The binder covers a surface of elongation factor Ts made of helices, strands and several loops, where nonpolar side chains lie among polar groups and exposed backbone. The binder is a 115-residue nanobody (VHH), numbered sequentially along its chain and not by an antibody scheme. All structures and binding effects described here come from computation, and none from experiment.

Target sequence, possibly a single domain of the protein: MKDLDKIKMLRESTSLGISDCKNALKESDGDFSKALELLKKKGISVMEKKKGRTASQGLIEAYIHFGGNLGAMVEVNCETDFVAKTEVFKRFVKDLAMHVAAASPKYLDKNEIKEDELKNVSDADEYIKETCLLKQAFVKDNSRTIEDYLHEVVSQTGENVVIKRFVRYSLGE

Starting nanobody: QVQLVESGGGLVQAGGSLRLSCAASGFTNRPAIMAWYRQAPGKEREWVAAINTVNGRTKYADSVKGRFTISRDNAKNTVYLQMNSLKPEDTAVYYCYVFTGDDYWGQGTQVTVSA

Predicted starting complex, target first:
Amino acid sequence: MKDLDKIKMLRESTSLGISDCKNALKESDGDFSKALELLKKKGISVMEKKKGRTASQGLIEAYIHFGGNLGAMVEVNCETDFVAKTEVFKRFVKDLAMHVAAASPKYLDKNEIKEDELKNVSDADEYIKETCLLKQAFVKDNSRTIEDYLHEVVSQTGENVVIKRFVRYSLGE
Amino acid sequence: QVQLVESGGGLVQAGGSLRLSCAASGFTNRPAIMAWYRQAPGKEREWVAAINTVNGRTKYADSVKGRFTISRDNAKNTVYLQMNSLKPEDTAVYYCYVFTGDDYWGQGTQVTVSA
Repeated sequence: MKDLDKIKMLRESTSLGISDCKNALKESDGDFSKALELLKKKGISVMEKKKGRTASQGLIEAYIHFGGNLGAMVEVNCETDFVAKTEVFKRFVKDLAMHVAAASPKYLDKNEIKEDELKNVSDADEYIKETCLLKQAFVKDNSRTIEDYLHEVVSQTGENVVIKRFVRYSLGE
Repeated sequence: QVQLVESGGGLVQAGGSLRLSCAASGFTNRPAIMAWYRQAPGKEREWVAAINTVNGRTKYADSVKGRFTISRDNAKNTVYLQMNSLKPEDTAVYYCYVFTGDDYWGQGTQVTVSA
């Protein structure tokens, strides 16, 4: 595989800039798998550096499944109104609302699960993947979790992005 | 290529039972919702039952609750509708529905309940 083709694939996989993808490939001696691992670590590091920044802007979005018997609403925050208006951010929030409606998460992340609740399940890892929004596979692309998708949005926007809250309604529940 | 294939429809006397099957294939992403809908002549398509594949929870329309049971084969992308105590009002074309972020419909199977 030519280096230009690897750079295109790295950009598509990570949503990081072309300069970062070129540097990661160079540091990995042309090894695509090593370069991808470096870029994923960079995305995590960017997320960590932005964690704790005040994020009071954002978007509320709702999804109503056809027929009107299932729906969800989500609030996602970011730092600036500029990012809130980007297609990247809007798409994420819309996708998230649809995902919450379809996948029925109970918690945002595993730290919200009480320890005694985890002891009462036969497979804690599967329970976390079933119930925690951030650990669920995205319904439209099972190759990544919601947490993975969130990290991509943080990387693309350059801002702290926080899933603030969500609610789901199913008719007659 | 996504395919939904219903089977198990037919003619049955009131009070009888039928079991519908829907085999789903060709999906890149696992279905999140699997459901049954039905449409009687001259009426709008109506929801009958659904199963959430993430947590296994089921829901039923009031008109079928207690008589119908939706279930799923975890090893296969196959959803079933067990229909008991059938009434003439249950006569309809029954459609399999799958949601993966996109909507998919089967071609339908006829259920006819005679008095």

Each step makes one or two substitutions in the current lead, the best design so far, and is compared with it.

Step 1 changes Y to L at position 97, in CDR3, where the tyrosine hydrogen bonds to target H65 and lies against target F66. Predicted affinity falls sharply, and the starting design remains the lead. The variant has no reliable modelled placement. Leucine is hydrophobic but lacks both ring and hydroxyl, so tyrosine's reach and hydrogen bond probably matter here.

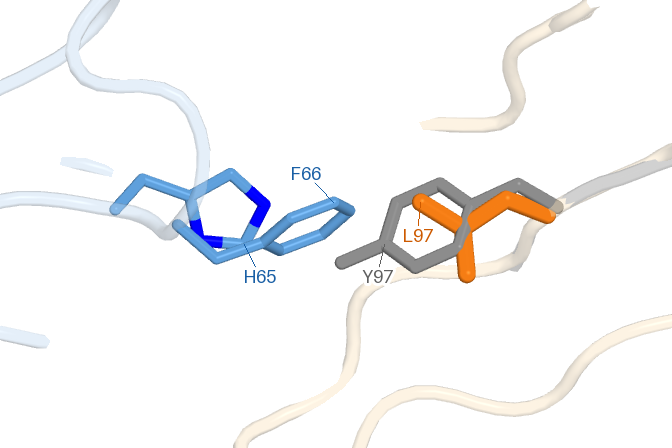
Y to L at position 97 is overlaid on the earlier pose near target H65 and F66, with the old side chain gray, the new one orange and target residues blue. Dashes in these pictures mark polar contacts in a single prediction; the text counts only contacts that most of the models share.

Step 2 makes two CDR1 substitutions, N to S at position 29 and R to S at position 30. Binder N29 hydrogen bonds to the backbone of target K140 and N142 and rests against D141 and N142, while binder R30 makes a backbone hydrogen bond to N142. The pair is far inferior by the score and is dropped. No dependable pose emerges. Serine may be too short to replace the asparagine's bonds, although either substitution could be responsible.

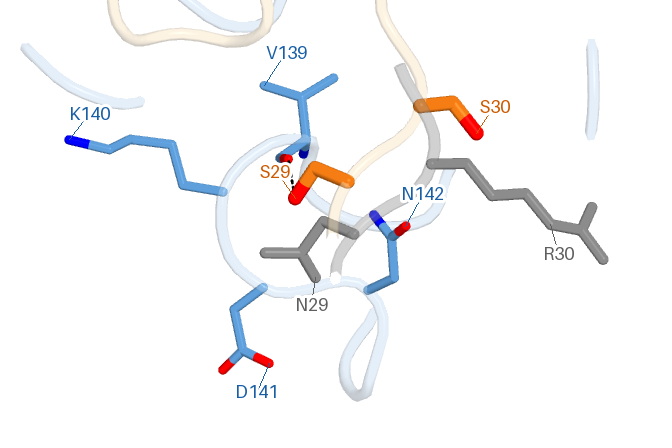
N to S at position 29 and R to S at position 30 are shown beside target V139 to N142.

Step 3 combines R to N at position 57, in CDR2, with F to R at position 99, in CDR3. Binder R57 only grazes target E173, whereas binder F99 sits against target H65, M98 and A102. The variant comes out far behind in the prediction, and its position on the target is uncertain. Putting a charge into the largely nonpolar site around F99 is the likelier cause, though it is not tested alone.

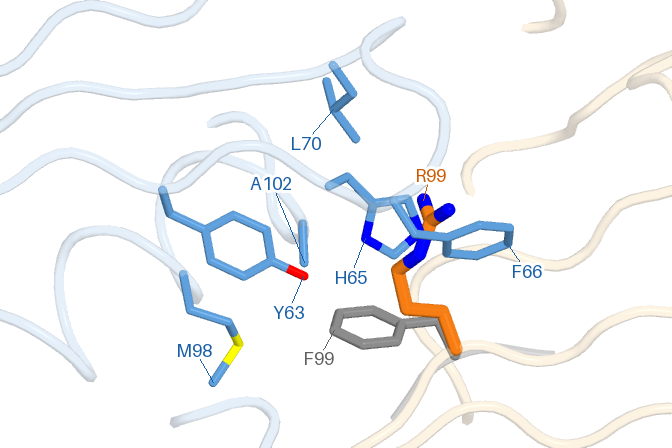
F to R at position 99 is laid onto the earlier pose among target H65, M98 and A102.

Step 4 pairs Y to L at position 97 with F to H at position 99, replacing the rings that contact target H65, F66, M98 and A102. This is computed to be strongly unfavorable, again without a trustworthy pose. Leucine at 97 produces such a drop by itself, so the result says little about histidine at 99.

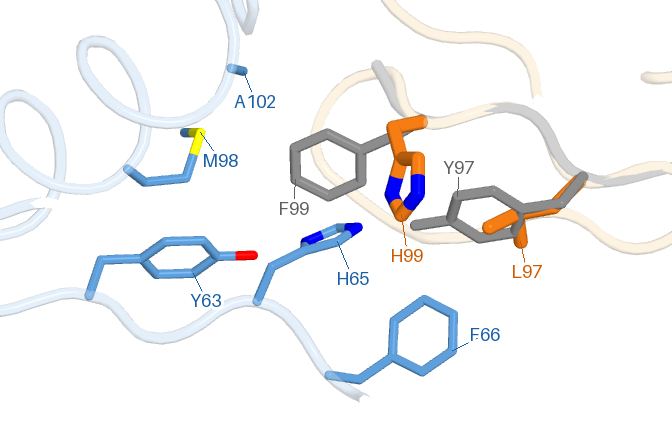
Y to L at position 97 and F to H at position 99 are overlaid on the earlier pose near target H65, F66, M98 and A102.

Step 5 brings N to D at position 52, in CDR2, and D to E at position 102, in CDR3. Binder N52 hydrogen bonds to the backbone of target A102, and binder D102 just brushes target K140. The design scores far below the current lead. D52 forms a salt bridge with target R168 in place of the backbone bond, binder E102 finds no consistent partner, and binder V54 loses contact with target E130. Aspartate cannot donate a hydrogen bond as asparagine does, and the new ion pair may not repay that loss.

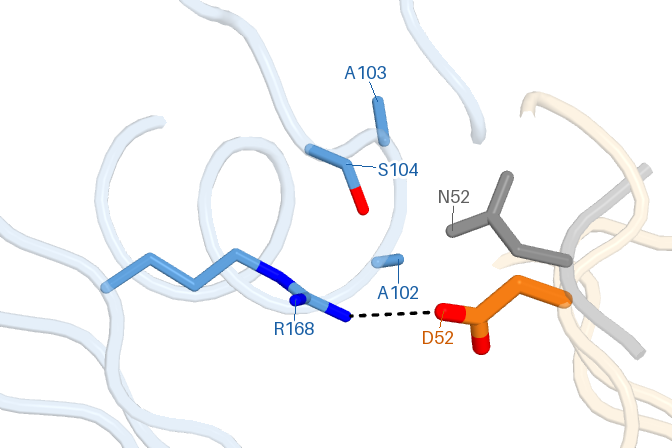
N to D at position 52 is shown with target A102, A103, S104 and R168.

Step 6 changes R to N at position 30 and V to Y at position 54. Binder R30 has its backbone hydrogen bond to target N142, and binder V54, in CDR2, touches target A103 and E130. Predicted affinity rises, and this design becomes the current lead. N30 keeps the backbone bond. Y54 lies against target H99, A103, Q136 and V139 and hydrogen bonds to the backbone of A137. The larger ring plausibly fills space that valine cannot reach, though the gain belongs to the pair.

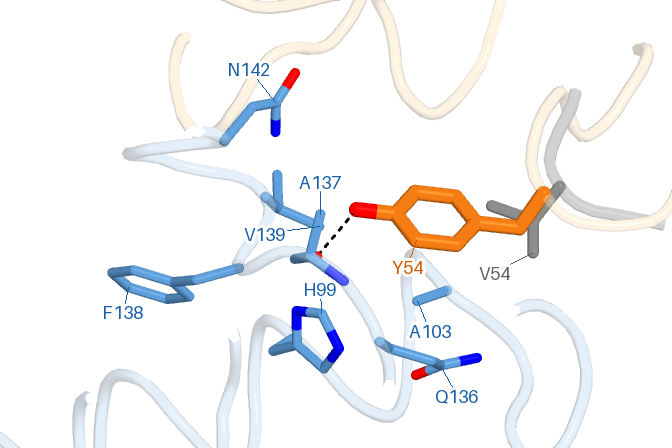
V to Y at position 54 is shown among target H99, A103, Q136, A137 and V139.

Step 7 tries N to I at position 52, removing the amide that bonds to the backbone of target A102. The substitution is computed to be highly unfavorable and is not kept. The model cannot place the variant with confidence. Isoleucine offers no side-chain hydrogen bond, which suggests that this position needs a polar group, and its branched shape may also fit poorly.

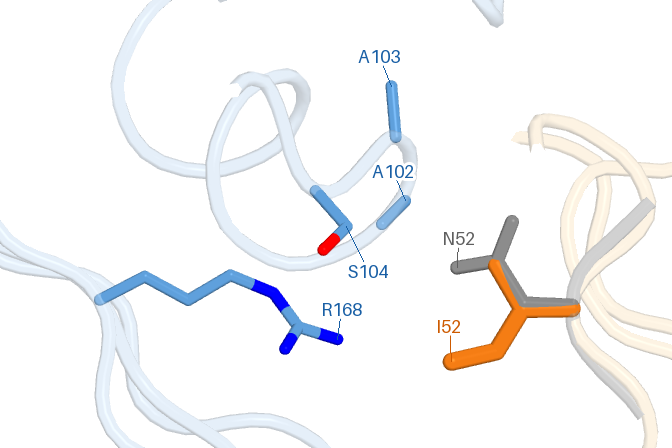
N to I at position 52 is laid onto the earlier pose near target A102, S104 and R168.

Step 8 changes D to M at position 103, in CDR3, where the aspartate in the current lead makes only glancing contact with target H65 and F66. The variant is superior by the score and takes over as the lead. M103 settles against F66. A flexible, nonpolar side chain is probably a better neighbor for that ring than a carboxylate, which prefers to stay in water.

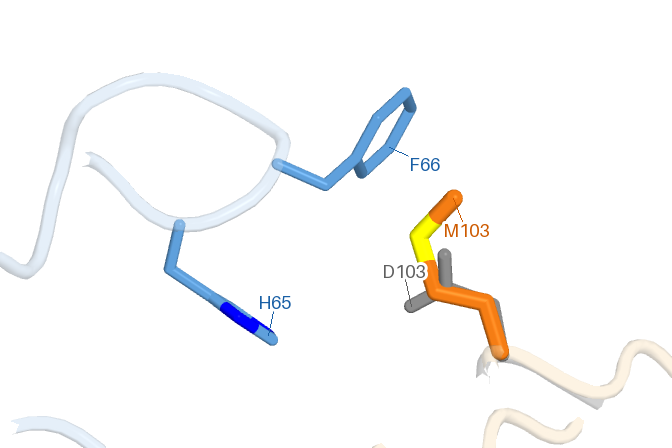
D to M at position 103 is shown beside target H65 and F66.

Step 9 combines N to D at position 29 with N to I at position 52. These asparagines bond to target backbone, the first at K140 and N142 and the second at A102. Predicted affinity falls steeply, and no credible pose is found. Isoleucine at 52 is already costly alone, so the effect of aspartate at 29 cannot be read from this pair.

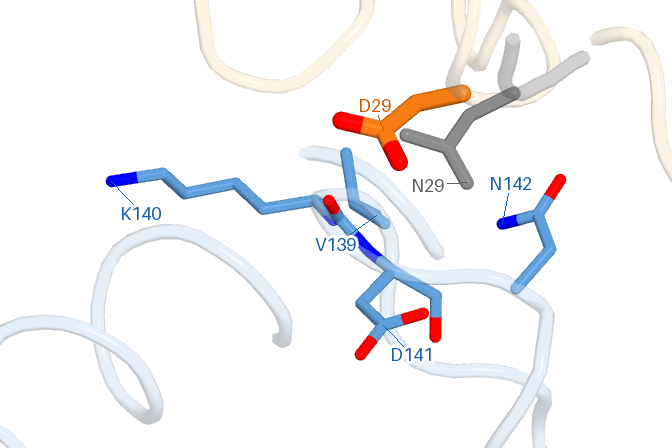
N to D at position 29 is overlaid on the earlier pose beside target K140, D141 and N142.

Step 10 makes I to A at position 33, in CDR1, and F to Y at position 99. Both original side chains contact target H65 and A102, and binder F99 also touches target M98. The design scores far below the current lead, with its binding mode unresolved. Alanine may leave a gap, or the added hydroxyl may crowd a snug nonpolar site, and the two effects cannot be separated.

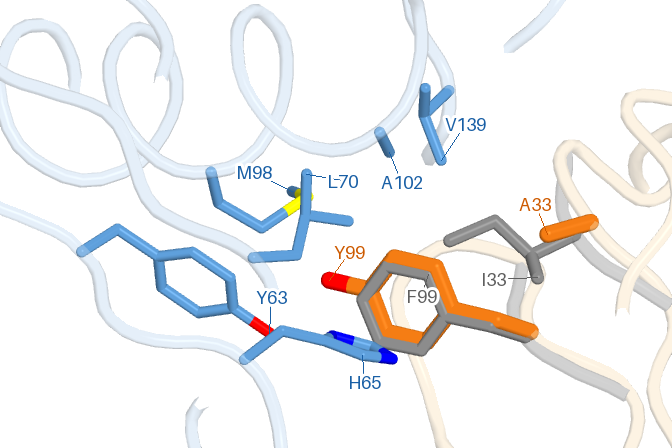
I to A at position 33 and F to Y at position 99 are laid onto the earlier pose near target H65, M98 and A102.

Step 11 changes Y to R at position 97, where the tyrosine hydrogen bonds to target H65. It comes out far behind in the prediction and yields no reliable pose. Arginine is long and can donate hydrogen bonds, yet it fares badly, as leucine does. The position seems to favor a neutral ring with a polar tip.

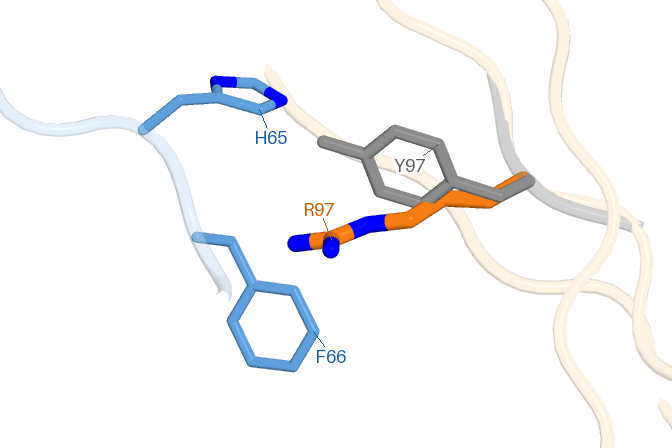
Y to R at position 97 is overlaid on the earlier pose next to target H65 and F66.

Step 12 makes two CDR2 substitutions, N to Y at position 52 and K to P at position 59. Binder N52 bonds to the backbone of target A102. Binder K59 hydrogen bonds to target S170 and the backbone of L171, and forms a salt bridge with E173. The pair scores above the current lead and replaces it. Y52 contacts target L70 and E173 and takes over the hydrogen bond to S170, while P59 rests on target G172 and E173. The binder's framework also gains contacts: Y37 bonds to the backbone of target F66, and W47 meets target N69 and L171. Tyrosine, like asparagine and unlike aspartate or isoleucine, can donate a hydrogen bond, and the wider packing probably outweighs the lost salt bridge.

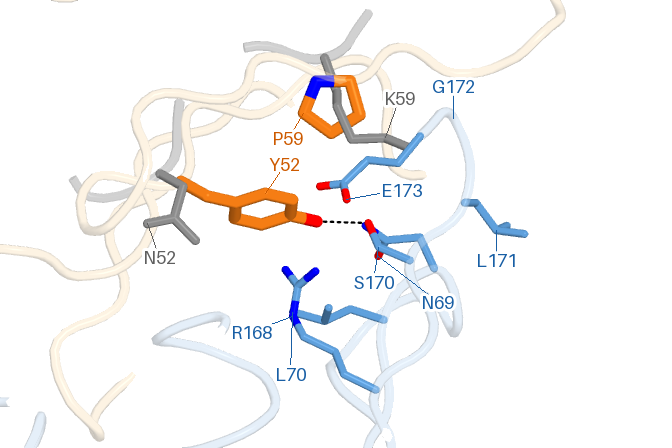
N to Y at position 52 and K to P at position 59 are shown with target L70 and S170 to E173.

Step 13 pairs N to Y at position 29 with T to M at position 100, in CDR3. Binder N29 holds the target loop from K140 to N142, and binder T100 skims target V139 and K140. The result is far inferior by the score, so the lead stands. Y29 bonds to the backbone of V139 and K140 and still touches N142, but neither it nor binder N30 now hydrogen bonds to N142. M100 remains as peripheral as the threonine. The bulky ring probably disturbs the fit along this loop, although methionine may contribute.

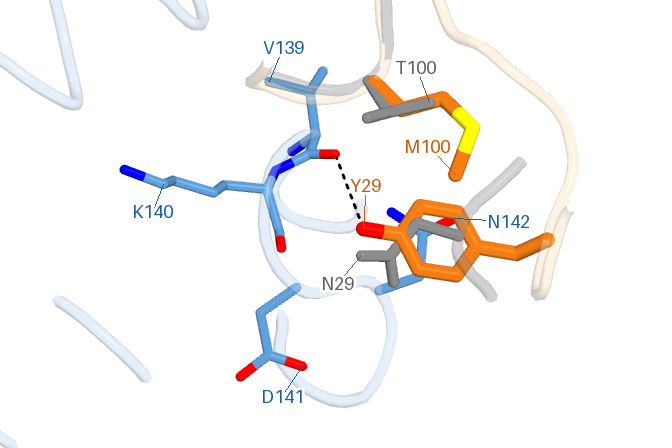
N to Y at position 29 and T to M at position 100 are shown beside target V139 to N142.

Step 14 tries N to H at position 29 and T to V at position 100, again replacing the amide bonded to target K140 and N142 and the threonine lightly touching V139 and K140. Predicted affinity falls a long way, and the model settles on no clear pose. Histidine can hydrogen bond but may not match asparagine's geometry. The role of valine is unknown.

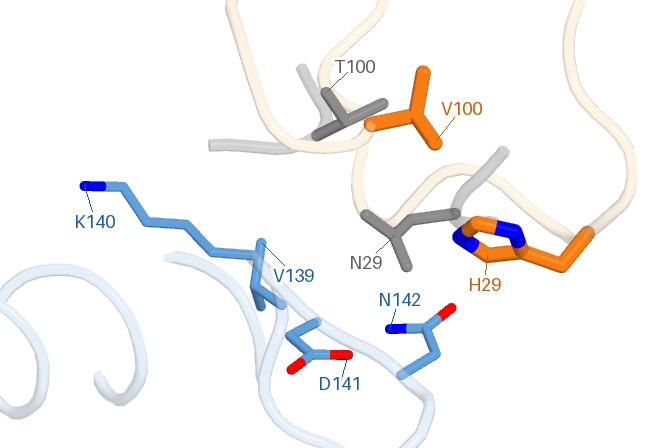
N to H at position 29 and T to V at position 100 are laid onto the earlier pose near target V139 to N142.

Step 15 changes P to K at position 59, restoring lysine where proline lies against target G172 and E173. This is computed to be unfavorable, so proline stays. K59 regains its hydrogen bonds to target S170 and the L171 backbone, but binder W47 loses target N69 and L171, and binder Y52 loses target L70. With tyrosine at 52, proline therefore makes its own contribution, probably because its compact ring lets these neighbors sit closer to the target.

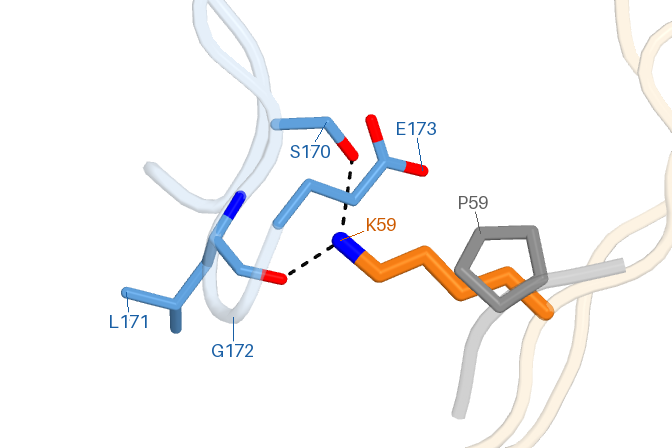
P to K at position 59 is shown with target S170, L171, G172 and E173.

The best design is the lead from step 12, which carries N30, Y52, Y54, P59 and M103. It scores far above the starting nanobody, and its interface is modelled with confidence.

Final sequence: QVQLVESGGGLVQAGGSLRLSCAASGFTNNPAIMAWYRQAPGKEREWVAAIYTYNGRTPYADSVKGRFTISRDNAKNTVYLQMNSLKPEDTAVYYCYVFTGDMYWGQGTQVTVSA

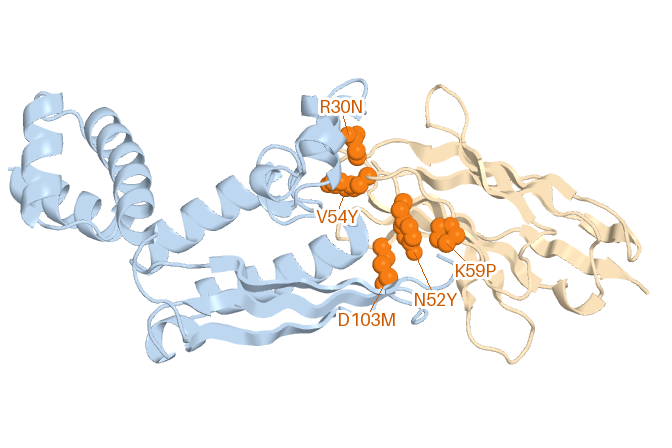
The final complex is shown with the target pale blue, the binder pale orange and the side chains that differ from the start as orange spheres.

The predictions favor aromatic and nonpolar packing on this target, supported by hydrogen bonds from neutral side chains. Around target H65 and F66, they favor tyrosine at binder position 97 and methionine over aspartate at 103, alongside framework Y37, R45 and W105. Binder I33 and F99 cover target H65 and A102, and Y54 reaches from target H99 and A103 to Q136 and V139. Near the target's C-terminus, the preferred combination is Y52 with compact P59, accompanied by contacts from framework W47. Along target K140 to N142, they favor keeping binder N29 and the backbone bond from position 30.

The predictions argue against leucine or arginine at binder position 97, isoleucine at 52, and lysine at 59 alongside Y52. Aspartate at 52 and replacements of N29, I33 or F99 also look risky, though each appears only with a second substitution. An added salt bridge or hydrogen bond is no assurance of higher predicted affinity when nearby packing is lost.